# Side-chain substitutions in a minibinder against a fasciclin domain-containing protein

The target is a fasciclin domain-containing protein from an Actinomycetota bacterium.

Target sequence: MTIKRTLAATTAIAATTALGVGLAVAPASAKQGTAPLAGVLVDQNQFDSNGKDYDIVTEAVLAVLASKPQSPVSALTDGKVRLTAFVPQDRAFISLVTAVTGSKPASEQAAFETIAGAFSIDVIEQILEYHVVPGATITAKKAVKANGAKLKTAEGKNLKVIVKKGKVFLKDRTAVTKNARVVQVDINKGNRQIAHGINQVLLPINPAG

Starting binder sequence: QYYFSNNPEDKEEKEKLIEEIKKLPKRSDRMKAFIILQAMQPASYNNPELRKEYVKAFKEYLKQ

Predicted starting complex, target first:
Amino acid sequence: MTIKRTLAATTAIAATTALGVGLAVAPASAKQGTAPLAGVLVDQNQFDSNGKDYDIVTEAVLAVLASKPQSPVSALTDGKVRLTAFVPQDRAFISLVTAVTGSKPASEQAAFETIAGAFSIDVIEQILEYHVVPGATITAKKAVKANGAKLKTAEGKNLKVIVKKGKVFLKDRTAVTKNARVVQVDINKGNRQIAHGINQVLLPINPAG
Amino acid sequence: QYYFSNNPEDKEEKEKLIEEIKKLPKRSDRMKAFIILQAMQPASYNNPELRKEYVKAFKEYLKQ
Repeated sequence: MTIKRTLAATTAIAATTALGVGLAVAPASAKQGTAPLAGVLVDQNQFDSNGKDYDIVTEAVLAVLASKPQSPVSALTDGKVRLTAFVPQDRAFISLVTAVTGSKPASEQAAFETIAGAFSIDVIEQILEYHVVPGATITAKKAVKANGAKLKTAEGKNLKVIVKKGKVFLKDRTAVTKNARVVQVDINKGNRQIAHGINQVLLPINPAG
Repeated sequence: QYYFSNNPEDKEEKEKLIEEIKKLPKRSDRMKAFIILQAMQPASYNNPELRKEYVKAFKEYLKQ
């Protein structure tokens, strides 16, 4: 009786702990942490009216995870998987929708709805995969020293790193957009998964239709 | 590379759990649920009884 109650309580506590602390900070030893990047991007302290938040990319990730649970995008929920993401801020998506439709969308939600209506889930997945560099944790410090480097993305096509006057830009494979500039660095620093905020959406294919 | 297997029984159960995740109204709650779902896979990969316990606890978590 006591052993079964203790085991059941231990199982419930362990399950509650595992369910509640998946975002826990890594131990203080020399090891990198395993906090998943997806948890940081969805932080409630980010605001919808701020064009520098990550609400639109987060909704795109959720849409892919719900429709395609086996997608490589699911790596963003597994903090053990080493990667660097270049995540467009909400303003980058607003600019893309404005350029494609000729009108600025009324809100971030309207911008996302336009993207979700115009692109299949497979195309959204492909675009998201183009923003992820698997196998490397590239800090801002490393990135500023990597002028000319070609970064192979999860989508398969490369990004080119351009460093001008200490600023980091990414050149994508299309002629449609200006080079994306890194505008926020080292999101989730100290972990295997790290992100940098960019001011343009990277496109693996030309969206002109 | 990922612990999401193509085992038909595991896939079907995960899809049912994902349908419950989609019902959560807040973006943050949906993402946290996907993170927890991902964490459960390696812990229960070769232990069906432990997986059953984790799935039960996860369903209770989703009802909060």

All structures and binding changes described here are computed predictions rather than experimental observations.

## R27S/R30K/I36V

Binder R27 forms salt bridges with target D55 and E59, binder R30 also pairs with E59, and I36 has no lasting contact. The variant comes out far behind the starting design in the prediction, with no reliable placement on the target. Lost charge pairing is a likely cause.

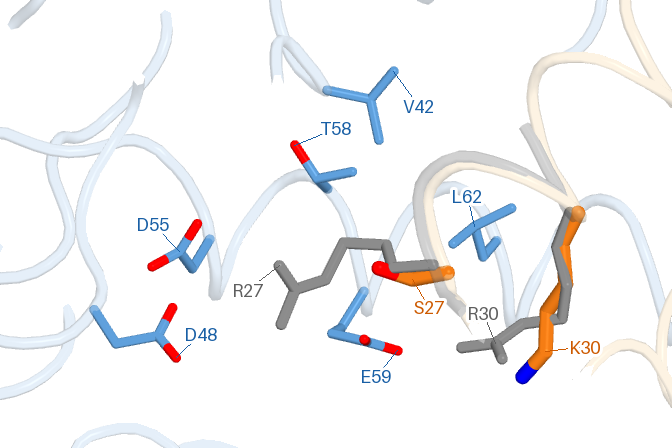
R27S/R30K overlaid on the earlier pose near target D55 and E59, with old side chains gray, new ones orange and target residues blue. Here and below, any dashes link polar atoms that lie close in one sampled model; the text counts only contacts that most of the models share.

## K22R/R27A/E53M

Binder K22 rests against target A66, R27 meets the target's acidic pair, and E53 makes no steady contact. Predicted binding is sharply reduced, and the complex is poorly defined. Alanine, like serine, cannot form salt bridges, which casts suspicion on position 27 without isolating it.

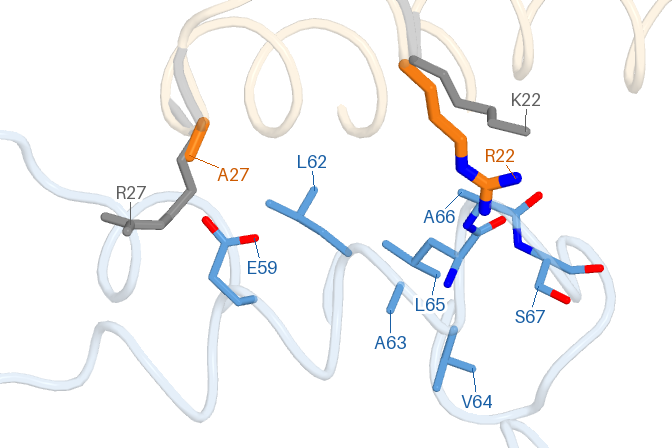
R27A/K22R overlaid on the earlier pose near target E59, L62 and A66.

## S5Q/I18M/F58L

Binder I18 lies against target A66 and P69, S5 grazes target Q70, and F58 has no regular partner. Predicted affinity decreases steeply, and no dependable pose emerges. Flexible methionine may fit less well than isoleucine, or F58L may disturb the binder's fold.

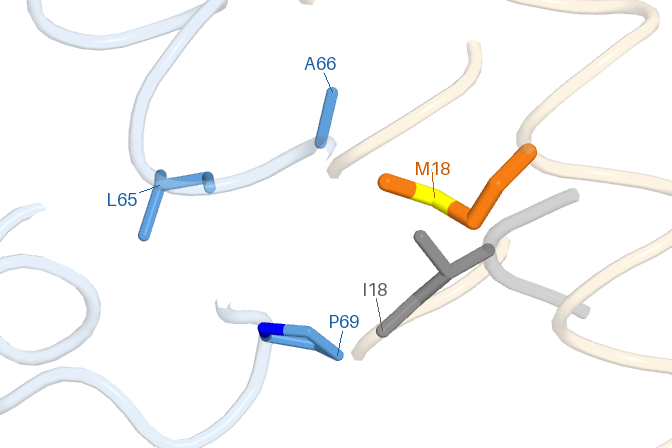
I18M beside target L65, A66 and P69.

## R27T/R30T/I36A

Both binder arginines that pair with target E59 become threonine, while the noncontacting I36 becomes alanine. These substitutions are predicted to impair binding severely. The binder's position becomes uncertain, plausibly because short, neutral side chains cannot complement the acidic patch.

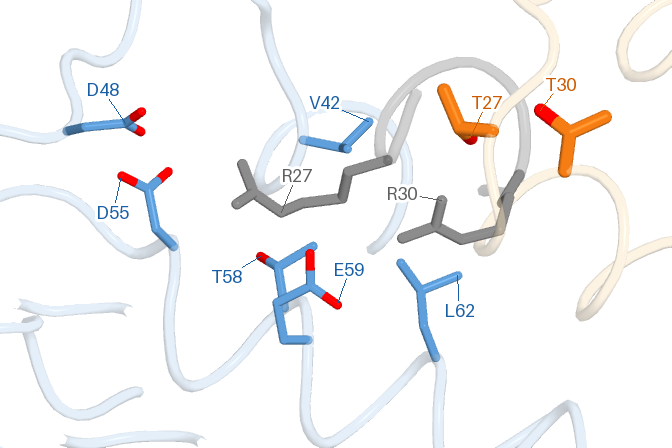
R27T/R30T overlaid on the earlier pose near target D55, E59 and L62.

## Y2F/I21V/Q38L

Binder Q38 touches target T77 and hydrogen-bonds to target D78, whereas Y2 and I21 lack steady contacts. The prediction puts this variant far behind, without a settled pose. Leucine cannot make that hydrogen bond, and its hydrocarbon may suit the neighboring carboxylate poorly.

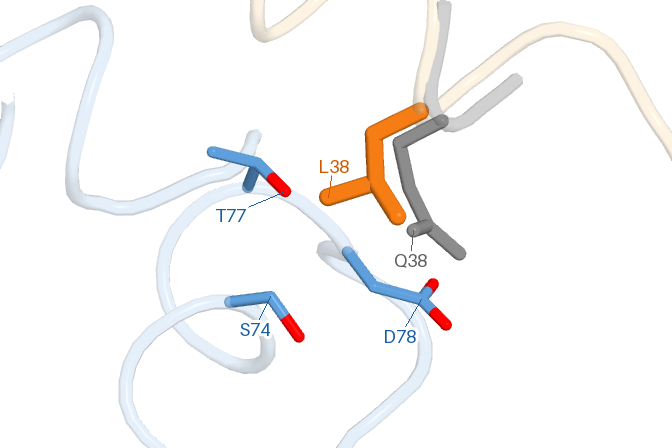
Q38L overlaid on the earlier pose near target S74, T77 and D78.

## K14L/I18V

Binder K14 only brushes target P69 and Q70, while I18 contacts target A66 and P69. Predicted binding is improved, and this variant replaces the start as the working design. In a shifted pose, L14 settles against P69 and Q70, and V18 keeps isoleucine's partners. Better nonpolar coverage of the proline ring may explain the pair's gain.

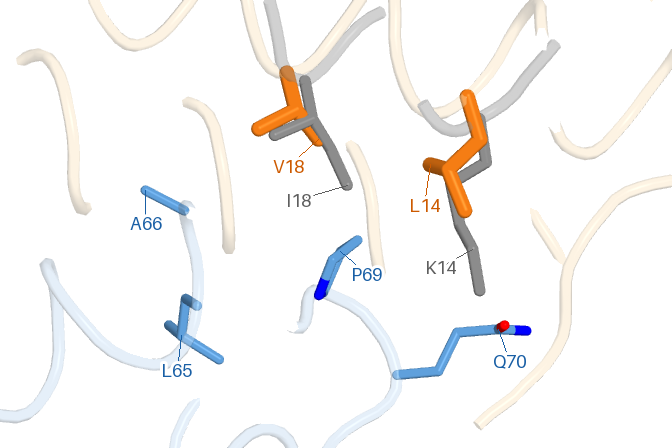
K14L/I18V beside target A66, P69 and Q70.

## Q38N/M40L/Q64T

Binder Q38 now rests on target T77 and D78, M40 touches target L19, and Q64 has no stable partner. Predicted binding is essentially unchanged, so the variant is not kept. N38 hydrogen-bonds to T77 while L40 loses the L19 contact, effects that may cancel.

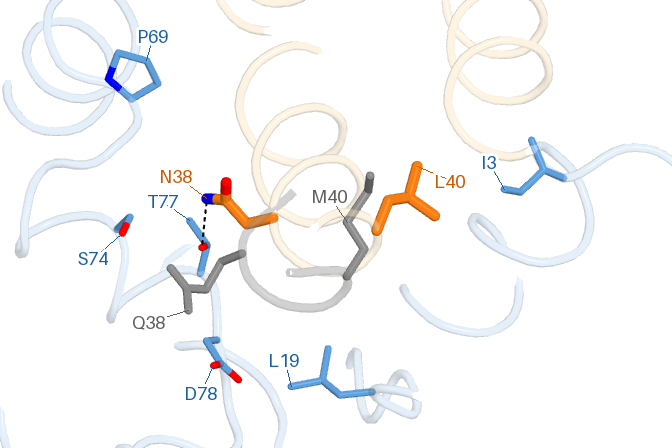
Q38N/M40L with target L19, T77 and D78.

## S5G/Q38N/M40I

Binder Q38, on target T77 and D78, and M40, on target L19, change again, alongside the now noncontacting S5. The variant comes out ahead in the prediction and becomes the working design. The pose shifts, but N38 again bonds to T77 and position 40 again leaves L19, so these contacts do not explain the gain. Glycine may let the binder's N-terminal loop adjust.

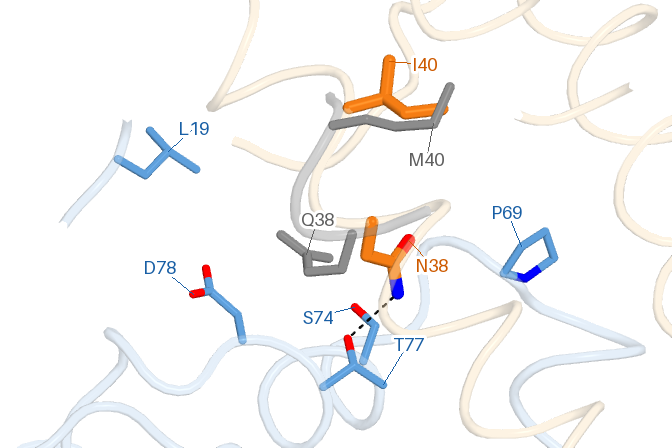
Q38N/M40I with target L19, T77 and D78.

## Y2K/P42Q/Y54F

None of these three binder residues contacts the target consistently. Predicted affinity stays about level, and the working design stands. Q42 hydrogen-bonds to target D78 and F54 meets target T11 and A15, showing that added contacts need not bring a net benefit.

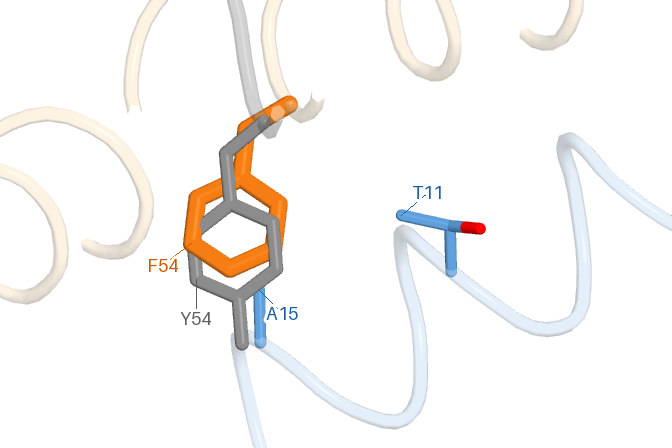
Y54F beside target T11 and A15.

## F4H/Y54N

Binder F4 skims target Q70, and Y54 has no persistent contact. The pair is predicted to diminish binding. The pose moves, with H4 still skimming Q70 and N54 touching target T11. These contacts offer no clear explanation, though replacing two large aromatics could weaken the binder's internal packing.

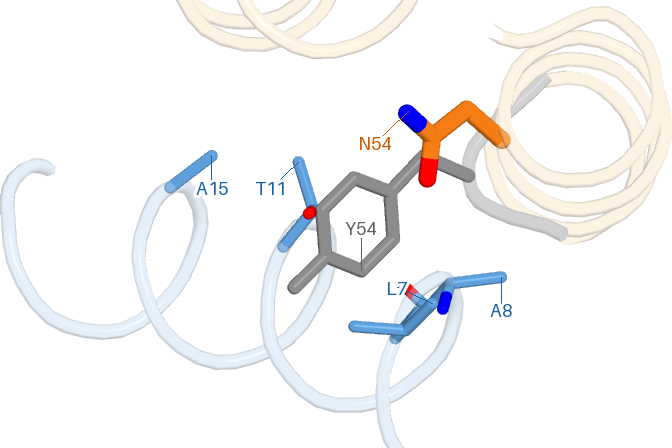
Y54N near target L7, A8, T11 and A15.

## F4Y/F34T/A39N

Binder F34 covers target L62, L65 and A66, while F4 and A39 lightly touch target Q70 and L19, respectively. Predicted affinity decreases greatly, leaving no trustworthy pose. Threonine is probably too small and polar for the hydrophobic patch, although the other substitutions may contribute.

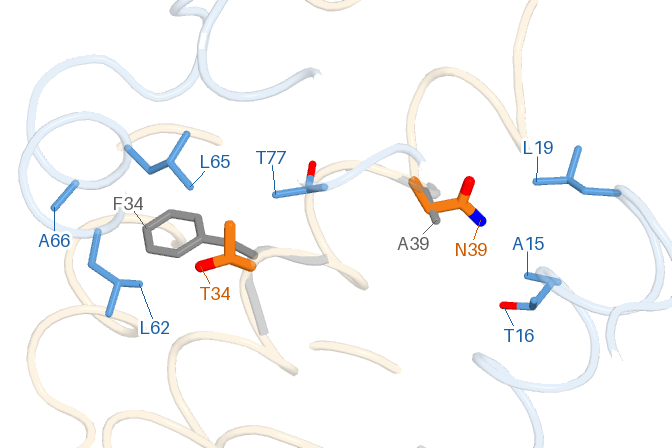
F34T/A39N overlaid on the earlier pose near target L19, L62, L65 and A66.

## R27K/Q41A/P42K

Binder R27 pairs with target D55 and E59, hydrogen-bonds to the target's N45 backbone and lies along neighboring residues. Binder Q41 and P42 lack steady contacts. The combination is predicted to boost binding and is carried forward. K27 retains just the D55 salt bridge and contact with target L62, while K42 gains a salt bridge to target D78. Engaging a second acidic site may outweigh the contacts lost with arginine.

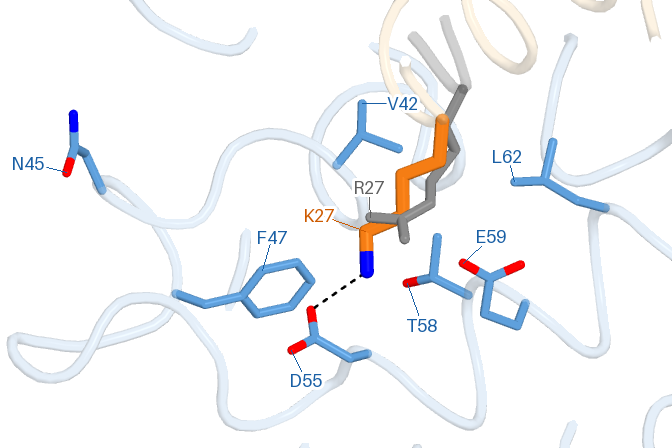
R27K among target N45, D55, E59 and L62.

## K27E/I40M/E53N

Binder K27 pairs with target D55, whereas I40 and E53 have no regular partners. Predicted binding is greatly reduced, and the binder cannot be placed reliably. Repulsion between the new glutamate and target D55 and E59 is the likeliest reason.

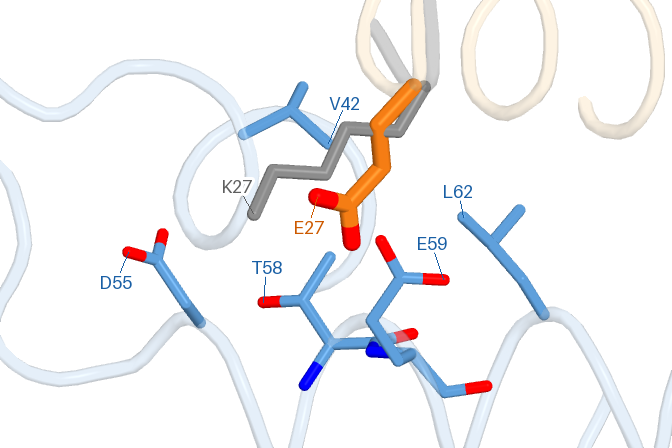
K27E overlaid on the earlier pose near target D55, E59 and L62.

## L14R/I35M/E53D

Binder L14 covers target P69 and Q70, I35 nestles among target L19, P36, A38 and T77, and E53 makes no lasting contact. This variant falls far behind in the prediction. The pose shifts, R14 keeps only P69, and M35 keeps only P36 and T77. Backbone hydrogen bonds from binder Y3 and F4 to Q70 also disappear. Branched hydrophobic side chains may fit these sites better than long, flexible ones.

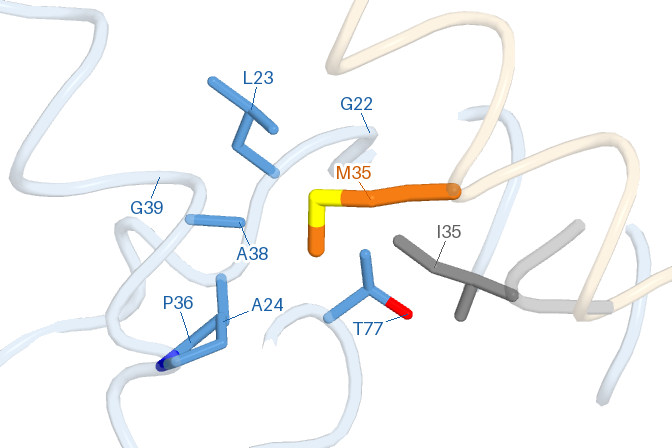
I35M among target P36, A38 and T77.

## Y2K/S28V/N38Y

Binder Y2 leans on target Q70, S28 meets target V42, and N38 grazes target S74 and T77. A large decrease in predicted affinity follows, with no well-defined complex. Y2K appeared earlier in a neutral variant, so crowding by valine or tyrosine seems the more likely cause.

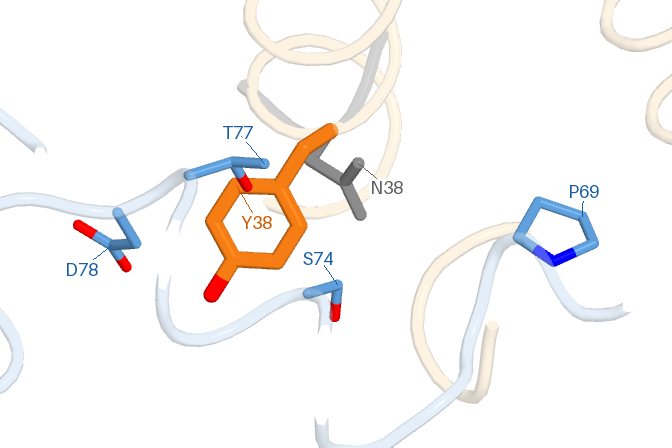
N38Y overlaid on the earlier pose near target S74, T77 and D78.

## Y2N/Y3S/L14F

All three binder residues contact target Q70, Y3 through a backbone hydrogen bond, and L14 also touches target P69. The substitutions are predicted to diminish binding strongly. S3 still hydrogen-bonds to Q70, but N2 scarcely reaches it, F14 retains only P69, and binder F4 loses its backbone bond. A loosened grip around Q70 may be responsible.

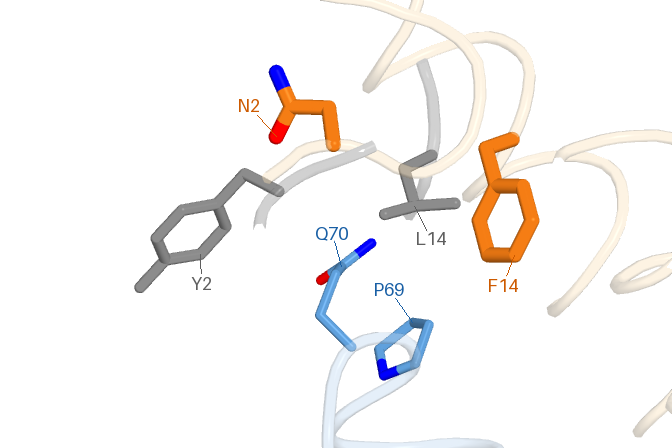
Y2N/L14F beside target P69 and Q70.

## S28A/E53F/Y54L

Binder S28 sits against target V42, while E53 and Y54 have no consistent contacts. Predicted binding is reduced. A28 still meets V42, F53 finds no partner, and L54 just brushes target A15, so the contacts leave the decline unexplained.

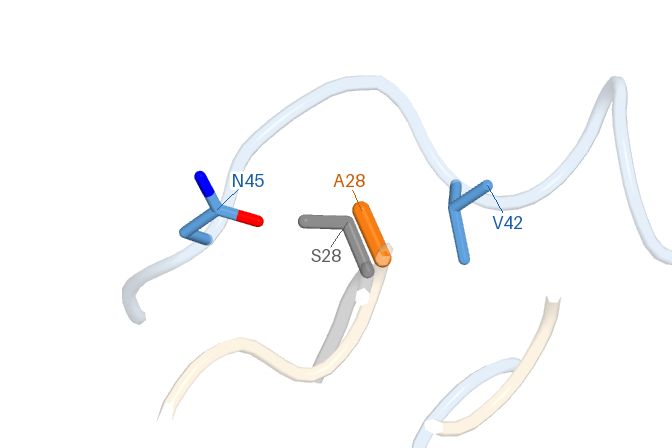
S28A beside target V42 and N45.

## G5Y/V18I/M31F

Binder G5 makes a backbone hydrogen bond to target Q70, V18 touches target A66 and P69, and M31 fits among target A38, V42, V61 and L62. The variant comes out far behind in the prediction and lacks a credible pose. Rigid phenylalanine may crowd methionine's site, and tyrosine may restrict the loop.

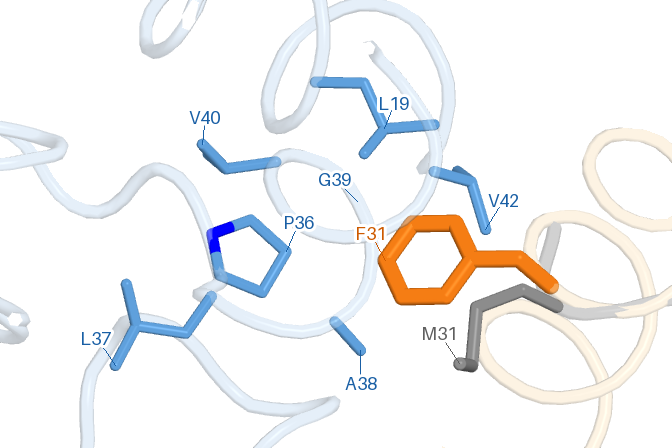
M31F overlaid on the earlier pose near target P36, A38 and V42.

## The resulting design and the target's preferences

The best design carries S5G/K14L/I18V/R27K/Q38N/M40I/Q41A/P42K. Its predicted binding is greatly improved over the start, and its interface is modelled with confidence.

Final sequence: QYYFGNNPEDKEELEKLVEEIKKLPKKSDRMKAFIILNAIAKASYNNPELRKEYVKAFKEYLKQ

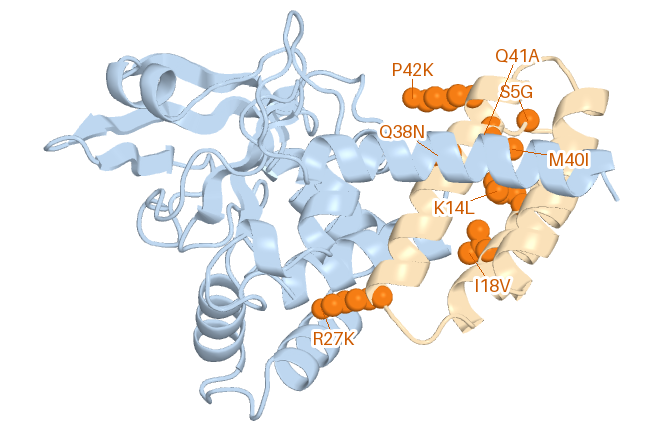
The final complex, with the target pale blue, the binder pale orange and substituted side chains as orange spheres.

The predictions favor a hydrophobic center flanked by positive charges. Binder M31, F34 and I35 cover the target surface formed by P36, A38, V42, V61, L62, L65 and A66. On either side, binder K27 and K42 pair with target D55 and D78. Compact aliphatic residues at binder positions 14 and 18 cover target P69, while the loop containing Y3, F4 and G5 makes backbone hydrogen bonds to target Q70.

The predictions disfavor a neutral or acidic residue at binder position 27, a small polar one at 34, methionine at 35, arginine at 14, leucine at 38, and aromatic replacements at 5, 14, 31 or 38. Because every variant combines substitutions, each of these preferences remains an inference.